A surface that mixes acidic side chains, greasy patches and exposed backbone sets a binder a difficult problem: it must cover the hydrocarbon while compensating the polar groups for the water they lose. Such a site lies on the target here, a polymerase nucleotidyl transferase domain-containing protein from Synechococcales, and the binder is a nanobody. The structures and every verdict on binding below come from computation, not from experiment.

Target sequence: MQHRFEAALQQRVQATLAAHALAGGGSEVWLFGSRARGDWDGLSDTDLLVVADGQDQADQMADALLDAGLGADVIALSRVRWQAMASSDSPHWRSIHRQARQLLSFGP

Starting nanobody: QVQLQESGGGLVQAGGSLRLSCAASGNTRRADEMGWYRQAPGKEREFVAAILRGGSTDYADSVKGRFTISRDNAKNTVYLQMNSLKPEDTAVYYCASQLGLYWGQGTQVTVSS

Co-folded model of the target and the binder:
Amino acid sequence: MQHRFEAALQQRVQATLAAHALAGGGSEVWLFGSRARGDWDGLSDTDLLVVADGQDQADQMADALLDAGLGADVIALSRVRWQAMASSDSPHWRSIHRQARQLLSFGP
Amino acid sequence: QVQLQESGGGLVQAGGSLRLSCAASGNTRRADEMGWYRQAPGKEREFVAAILRGGSTDYADSVKGRFTISRDNAKNTVYLQMNSLKPEDTAVYYCASQLGLYWGQGTQVTVSS
């Protein structure tokens, strides 16, 4: 079930971002929350993170995914902020970074 | 950009309760993850609690069982119910969104013995 969910989500995210010319530049899409942990059911929300070189690009990716209905939460992070979360003094932010699973990674 | 405005701070005796509110306005798409942080004098800002638009929550160990975070998505407002307050809870409480990308101005909570 989880692999079929992720494969379908991956396809829809890819198509949505490609349609907005946002599928590139080394950007990434991550799954987090219950869907990443594997403790979801059919009623669980989909929580996504998008990572891009700049905050503006990340915001555009998040808006495109929200407009497409692909995530209840879509958090937009610049790469610098995403990378800093792994060593953050906040256990909350470190936990999110640790639990997240990459859904897509686009090349430069 | 999203604007965050805290309210509900004040002075309360130990063992008492307060409820903080944080209203998001402007680009409320950036208020999907919201959280509370606090900073006591001479200390670093620390995580308190967070909530996702879908209702999933997380808490710092120091407040579990005493504090409850909730939200009203129709109002783009997040609440922090603080019970069994201790002097150690004295701090400026900040609302934040997007894992600390956007911050409010803070509201003072003072717990007297």

Numbering runs sequentially along each chain rather than by an antibody scheme. The nanobody's CDR1 loop faces a target helix bearing Asp59, Asp63 and Asp67, and CDR2 lies near the target's strand residue Asp73. CDR3 and the framework meet the target's Ile75, Met85, His92, Trp93 and Ile96. Mutations are always in the nanobody, and each mutant is made from and compared with the reference, the best design so far.

## Mutant 1: position 99

What does Leu99Phe do in CDR3? It is predicted to be harmful. Leucine nestles among the target's Ile75, Leu77, Met85, Trp93 and Ile96. Phenylalanine loses touch with Leu77 and Ile96, and neighboring nanobody Gln98 drops its hydrogen bond to the target's Ala76 backbone. A flat ring probably fits this hollow less well than a branched chain.

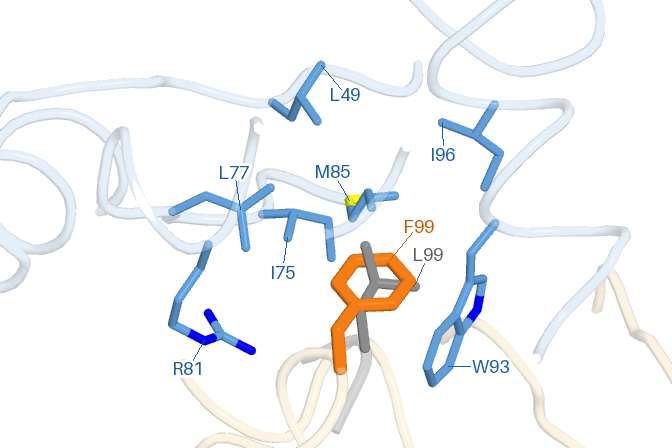
Leu99Phe near the target's Ile75, Leu77, Met85, Trp93 and Ile96, with the old side chain gray, the new one orange and target residues blue. Throughout, dashed lines are the polar contacts of just the one model drawn; the text goes by what most predictions agree on, which may be fewer bonds.

## Mutant 2: positions 53 and 54

How do Arg53Phe and Gly54Ile fare together in CDR2? They come out behind in the prediction. Position 53 keeps its backbone hydrogen bond to the target's Asp73, while isoleucine only grazes the target's Asp45, Asp47, Ala72 and Asp73. Exchanging a positive charge for hydrocarbon near these acids may be costly, but neither mutation is isolated.

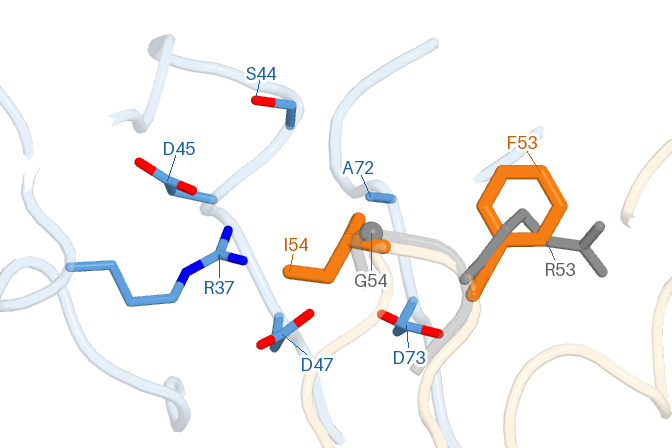
Arg53Phe and Gly54Ile with the target's Asp45, Asp47, Ala72 and Asp73.

## Mutant 3: positions 30 and 53

What follows from Arg30His in CDR1 with Arg53Tyr? The pair is predicted to be severely damaging. In the reference, Arg30 forms a salt bridge with the target's Asp63, and the Arg53 backbone bonds to the target's Asp73. The mutant cannot be placed reliably, so its contacts are unknown. Losing positive charge against an acidic surface is a plausible cause.

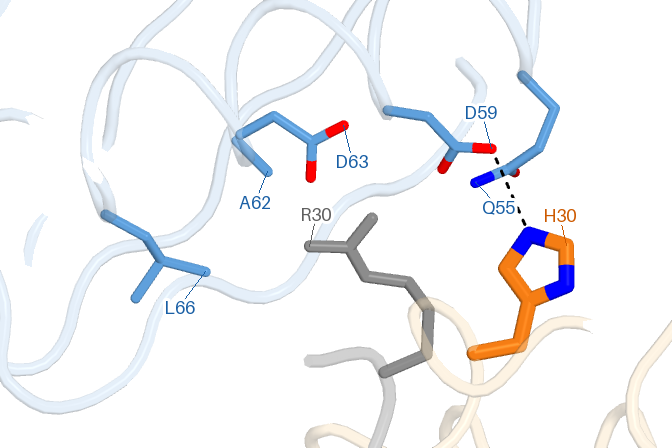
Arg30His with the target's Asp59, Asp63 and Leu66.

## Mutant 4: position 53

And Arg53Tyr alone? This mutant is far less likely to bind, by the model. The backbone hydrogen bond to the target's Asp73 disappears, and tyrosine merely brushes that residue. Since a backbone bond needs no particular side chain, the mutation may disturb how the loop sits in this design.

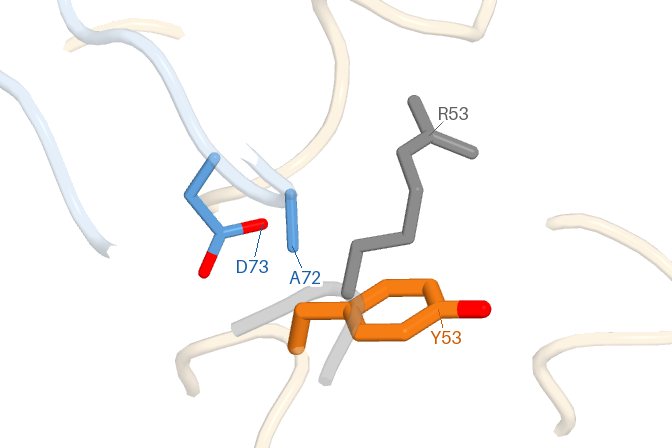
Arg53Tyr beside the target's Ala72 and Asp73.

## Mutant 5: position 33

What is the effect of Glu33Pro in CDR1? It is predicted to be harmful. Proline keeps glutamate's contact with the target's Ile75 and adds one with Trp93, but nanobody Asp32 loses its hold on the target's Asp73 and Val74 backbone. Proline is rigid and has no backbone NH, so it may fit poorly against the strand.

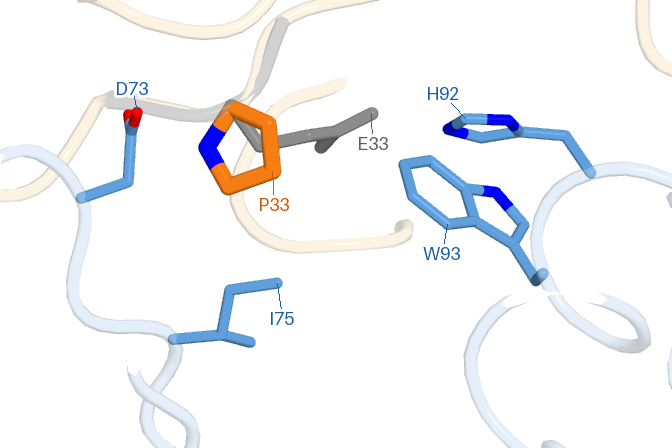
Glu33Pro with the target's Asp73, Ile75 and Trp93.

## Mutant 6: positions 30 and 52

How does Arg30His do with Leu52Gly in CDR2? The combination comes out far behind in the prediction. Histidine rests against the target's Asp59 and replaces the salt bridge to Asp63 with a hydrogen bond. Glycine gives up leucine's packing against the target's Phe32 and Asp73. Weaker charge pairing, an empty space or both could be responsible.

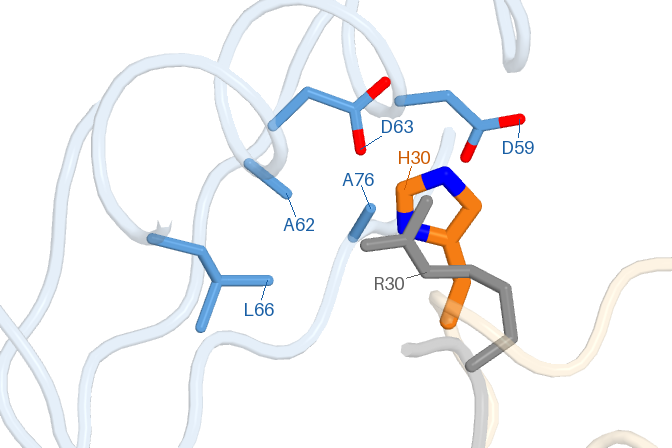
Arg30His with the target's Asp59, Ala62 and Asp63.

## Mutant 7: positions 53 and 98

What about Arg53Tyr with Gln98Val in CDR3? The model makes this mutant much less likely to bind, and finds no trustworthy placement for it. Gln98 in the reference lies against the target's Ile75 and hydrogen-bonds to the Ala76 backbone, which valine's side chain cannot do. Arg53Tyr alone already carries a large predicted penalty, so valine's share is unknown.

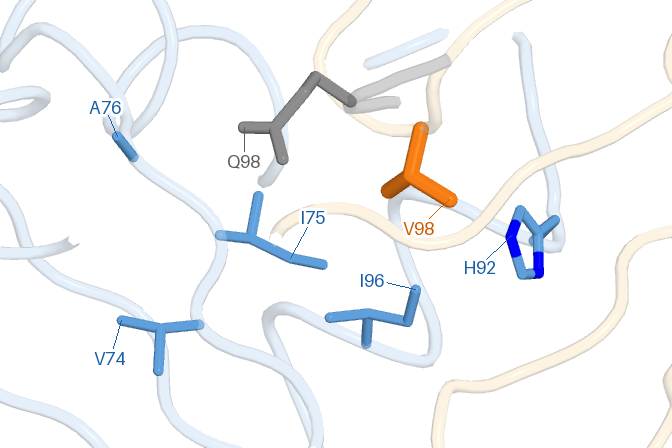
Gln98Val laid onto the earlier design's pose, near the target's Val74, Ile75 and Ala76.

## Mutant 8: positions 32 and 52

What happens with Asp32Arg in CDR1 and Leu52Arg in CDR2? Together they are predicted to be helpful, and both are carried into a new reference. Asp32 sits close to the like charge of the target's Asp73. Arg32 instead forms salt bridges with the target's Asp59 and Asp63, while still bonding to the Val74 backbone. Arg52 retains leucine's packing on the target's Phe32 and Asp73 and adds a salt bridge to Asp47. Better charge matching probably explains the gain, though the credit cannot be divided here.

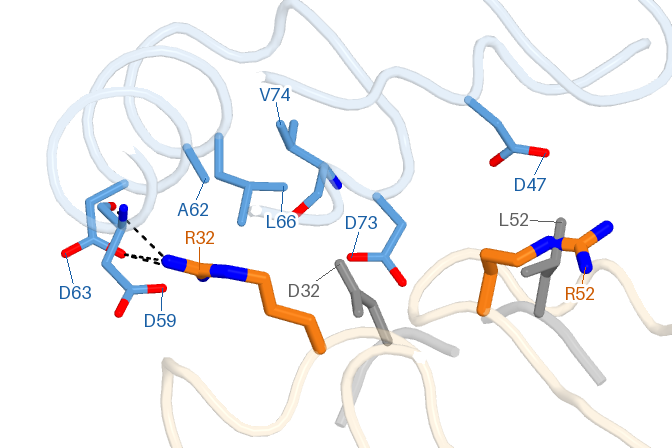
Asp32Arg and Leu52Arg with the target's Asp47, Asp59, Asp63, Asp73 and Val74.

## Mutant 9: position 99

How does Leu99Phe fare in the new reference? It is predicted to be strongly harmful. Phenylalanine loses leucine's contact with the target's Ile96 and its backbone bond to Arg81. Nanobody Glu33 also leaves the target's strand, and framework Tyr37 stops hydrogen-bonding to the target's Trp93. The larger ring appears to unsettle the surrounding interface.

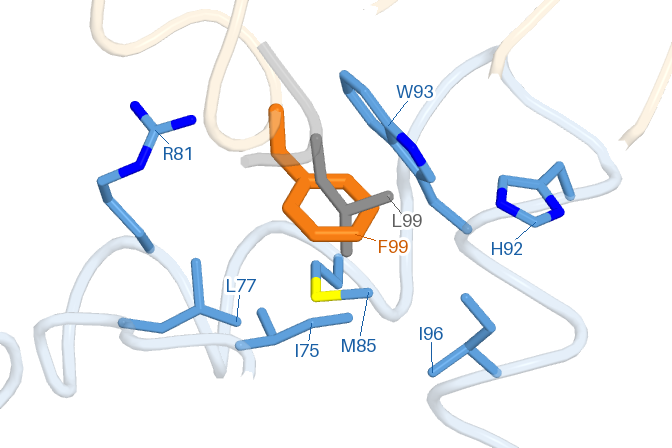
Leu99Phe among the target's Ile75, Arg81, Met85, Trp93 and Ile96.

## Mutant 10: position 52

What does Arg52Asn change? The mutant comes out behind in the prediction. Asparagine hydrogen-bonds to the target's Asp47 but loses the salt bridge and the packing on the target's Phe32 and Asp73. Nanobody Arg32 also shifts toward the target's Leu66 and Ala72. Arginine's length and charge both seem useful at position 52.

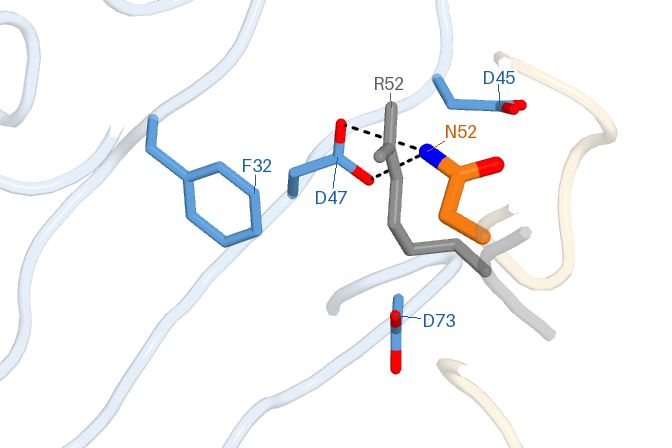
Arg52Asn with the target's Phe32, Asp47 and Asp73.

## Mutant 11: positions 30 and 32

How do Arg30Tyr and Arg32Leu perform together? They are predicted to be very damaging. Each arginine pairs with the target's Asp59 and Asp63, whereas neither replacement makes a lasting contact, and nanobody Glu33 comes off the strand. CDR1 seems to depend on charge for its grip, although the two mutations cannot be separated.

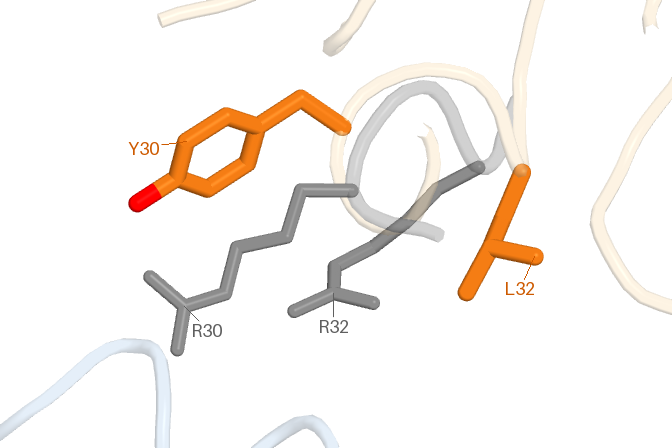
Arg32Leu and Arg30Tyr, with the old binder laid onto the new pose and no target residue close enough to be drawn.

## Mutant 12: position 100

What comes of Gly100Glu in CDR3? By the model, binding becomes far less likely. Glycine scarcely meets the target's Arg81 and Trp93. Glutamate packs against and hydrogen-bonds to Trp93, but nanobody Tyr37 loses its own packing there, and Glu33 leaves the target's Ile75. The new side chain may crowd out better contacts or restrict a loop that needs glycine's flexibility.

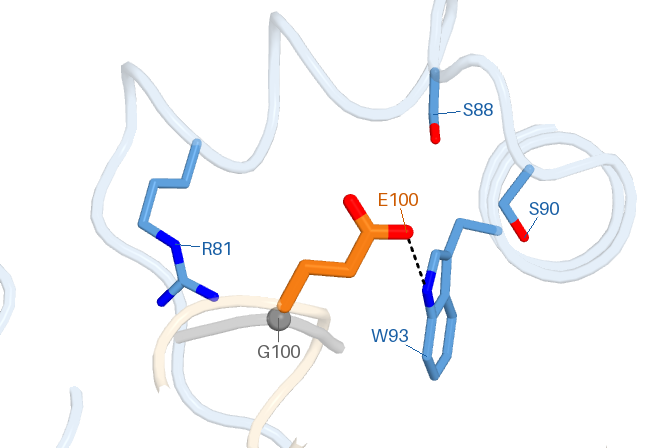
Gly100Glu near the target's Arg81 and Trp93.

## Mutant 13: positions 29 and 53

What is the result of Arg29His in CDR1 with Arg53His? The pair is predicted to be harmful. His29 touches the target's Leu66 and hydrogen-bonds to Asp67, but arginine's salt bridges to Asp63 and Asp67 are gone. His53 keeps the backbone bond to the target's Asp73 without packing against it. Histidine is short and mostly neutral, so the lost bridges are a reasonable, unproven explanation.

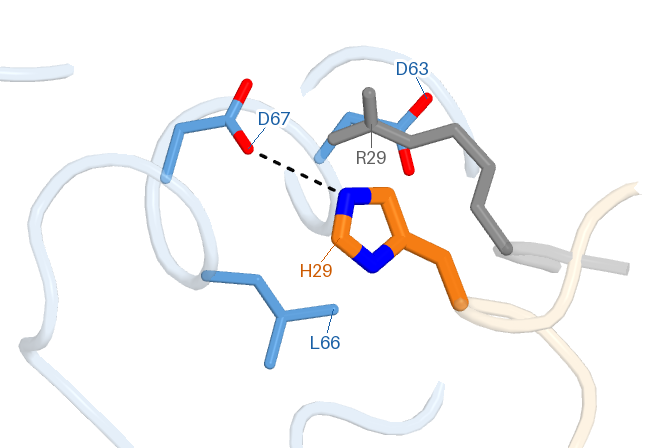
Arg29His with the target's Asp63, Leu66 and Asp67.

## Mutant 14: position 53

What does Arg53Tyr do alongside Arg32 and Arg52? It is predicted to be advantageous, and joins the reference. Unlike in mutant 4, the backbone bond to the target's Asp73 survives, though arginine's packing there is lost. Nanobody Arg29 and Arg32 settle against the target's Leu66, and Arg32 trades its Asp63 salt bridge and Asp59 and Val74 backbone bonds for a bond to the Ala72 backbone.

That Arg32 shift also occurs in mutants 10 and 13, so the contacts do not clearly explain the gain. Perhaps the added arginines steady the loops and make the charge at position 53 dispensable.

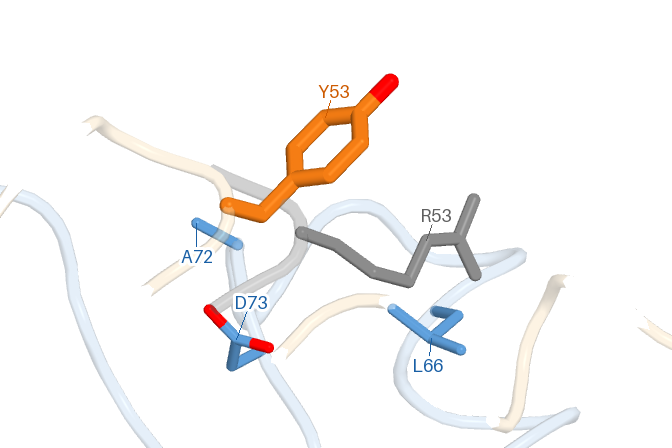
Arg53Tyr with the target's Leu66, Ala72 and Asp73.

## Mutant 15: positions 53 and 99

Where do Tyr53Arg and Leu99Val lead? They come out far behind in the prediction, and the nanobody shifts on the target. Arg53 packs against the target's Asp73 again. Valine keeps the target's Ile75 and Met85 and gains Trp93, but misses Ile96. The reversal undoes a predicted gain, and valine may also be too short for the hollow.

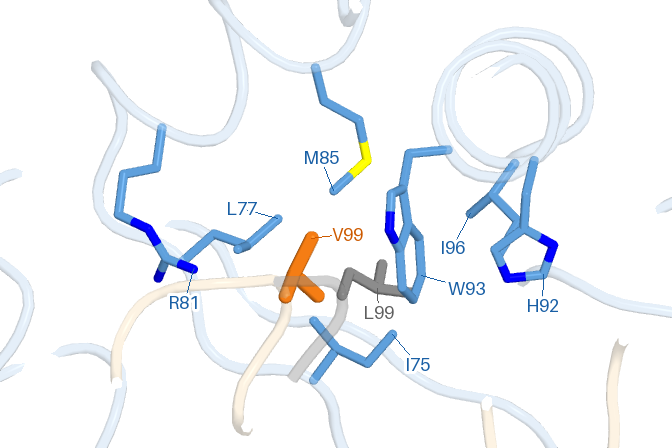
Leu99Val among the target's Ile75, Met85, Trp93 and Ile96.

## Mutant 16: positions 52 and 98

How do Arg52Asn and Gln98Asn compare with the reference? This mutant is less likely to bind, by the model. Asn52 again offers the target's Asp47 a hydrogen bond in place of a salt bridge. Asn98 still bonds to the target's Ala76 backbone but no longer lies against Ile75. Given mutant 10, position 52 could account for the decline by itself.

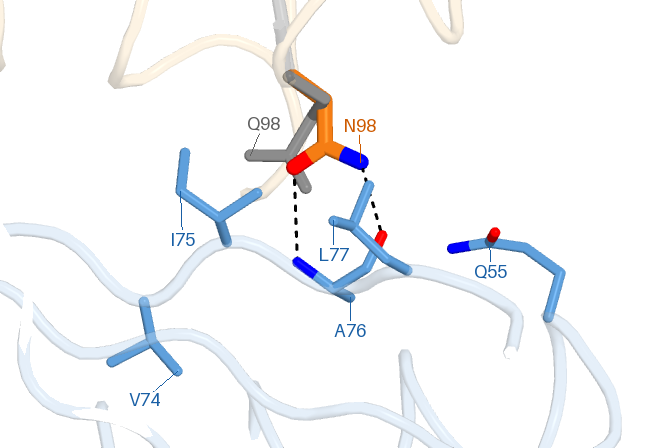
Gln98Asn with the target's Val74, Ile75 and Ala76.

## Mutant 17: position 98

What does Gln98Arg bring? It is predicted to be highly damaging. Arginine loses glutamine's packing on the target's Ile75 and its bond to the Ala76 backbone, only skimming the strand. The nanobody shifts, with Glu33 leaving the strand and Tyr37 losing its hydrogen bond to the target's Trp93. This spot appears to suit a smaller, neutral side chain, despite the target's many acids.

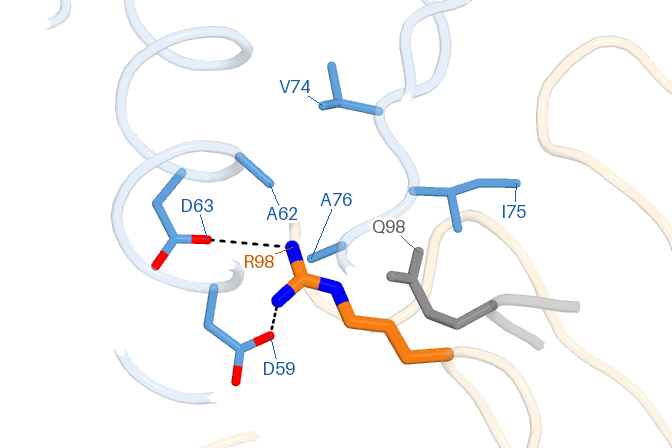
Gln98Arg with the target's Val74, Ile75 and Ala76.

## Mutant 18: positions 32 and 53

What do Arg32Ser and Tyr53Arg do together? They come out behind in the prediction. Serine touches the target's Asp73 but gives up arginine's contacts with Leu66 and the Ala72 backbone. Position 53 keeps its backbone bond, while nanobody Glu33 and Gln98 lose their hydrogen bonds to the target's strand. Serine's short reach may matter, but so may the loss of tyrosine.

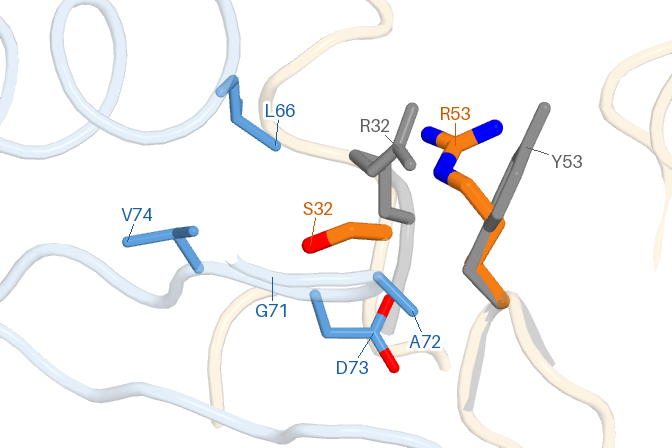
Arg32Ser and Tyr53Arg with the target's Leu66, Ala72 and Asp73.

## What the target favors

The best design is mutant 14, carrying Asp32Arg, Leu52Arg and Arg53Tyr. It comes out far ahead of the starting nanobody in the prediction, with a confidently modelled interface.

Final nanobody: QVQLQESGGGLVQAGGSLRLSCAASGNTRRAREMGWYRQAPGKEREFVAAIRYGGSTDYADSVKGRFTISRDNAKNTVYLQMNSLKPEDTAVYYCASQLGLYWGQGTQVTVSS

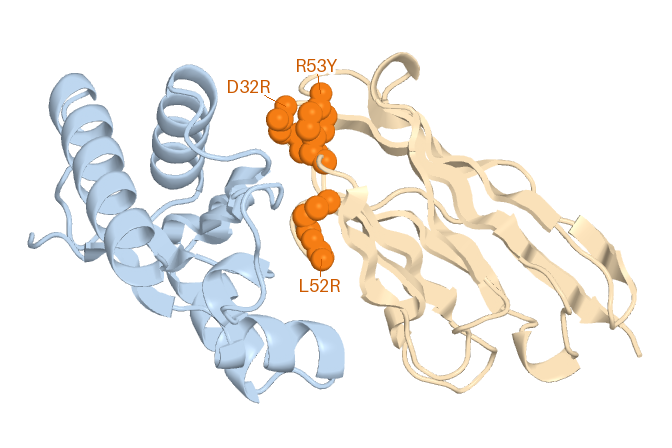
The whole final complex, with the target pale blue, the nanobody pale orange and side chains that differ from the start as orange spheres.

The predictions favor long, positive side chains where they can reach the target's acids: nanobody Arg29 and Arg30 against the helix bearing Asp59, Asp63 and Asp67, and Arg52 against Asp47. Arginine also appears to suit position 32, where it ends up meeting the target's Leu66 and Ala72 backbone. Tyrosine is favored at 53 with Arg32 and Arg52 present, but disfavored without that pair.

Along the target's strand, the favored design keeps backbone bonds from nanobody Glu33 and Tyr53 to Asp73, and a neutral Gln98 bonded to Ala76. Nanobody Leu99 fits among the target's Ile75, Met85 and Ile96, while framework Tyr37, Phe47 and Trp103 cover the target's His92 and Trp93.

The predictions argue against stripping charge from the CDR1 arginines, shortening position 52, or placing proline at 33, arginine at 98, phenylalanine at 99 or glutamate at 100. They favor positive charge facing the aspartates and a snug, uncharged fit in CDR3.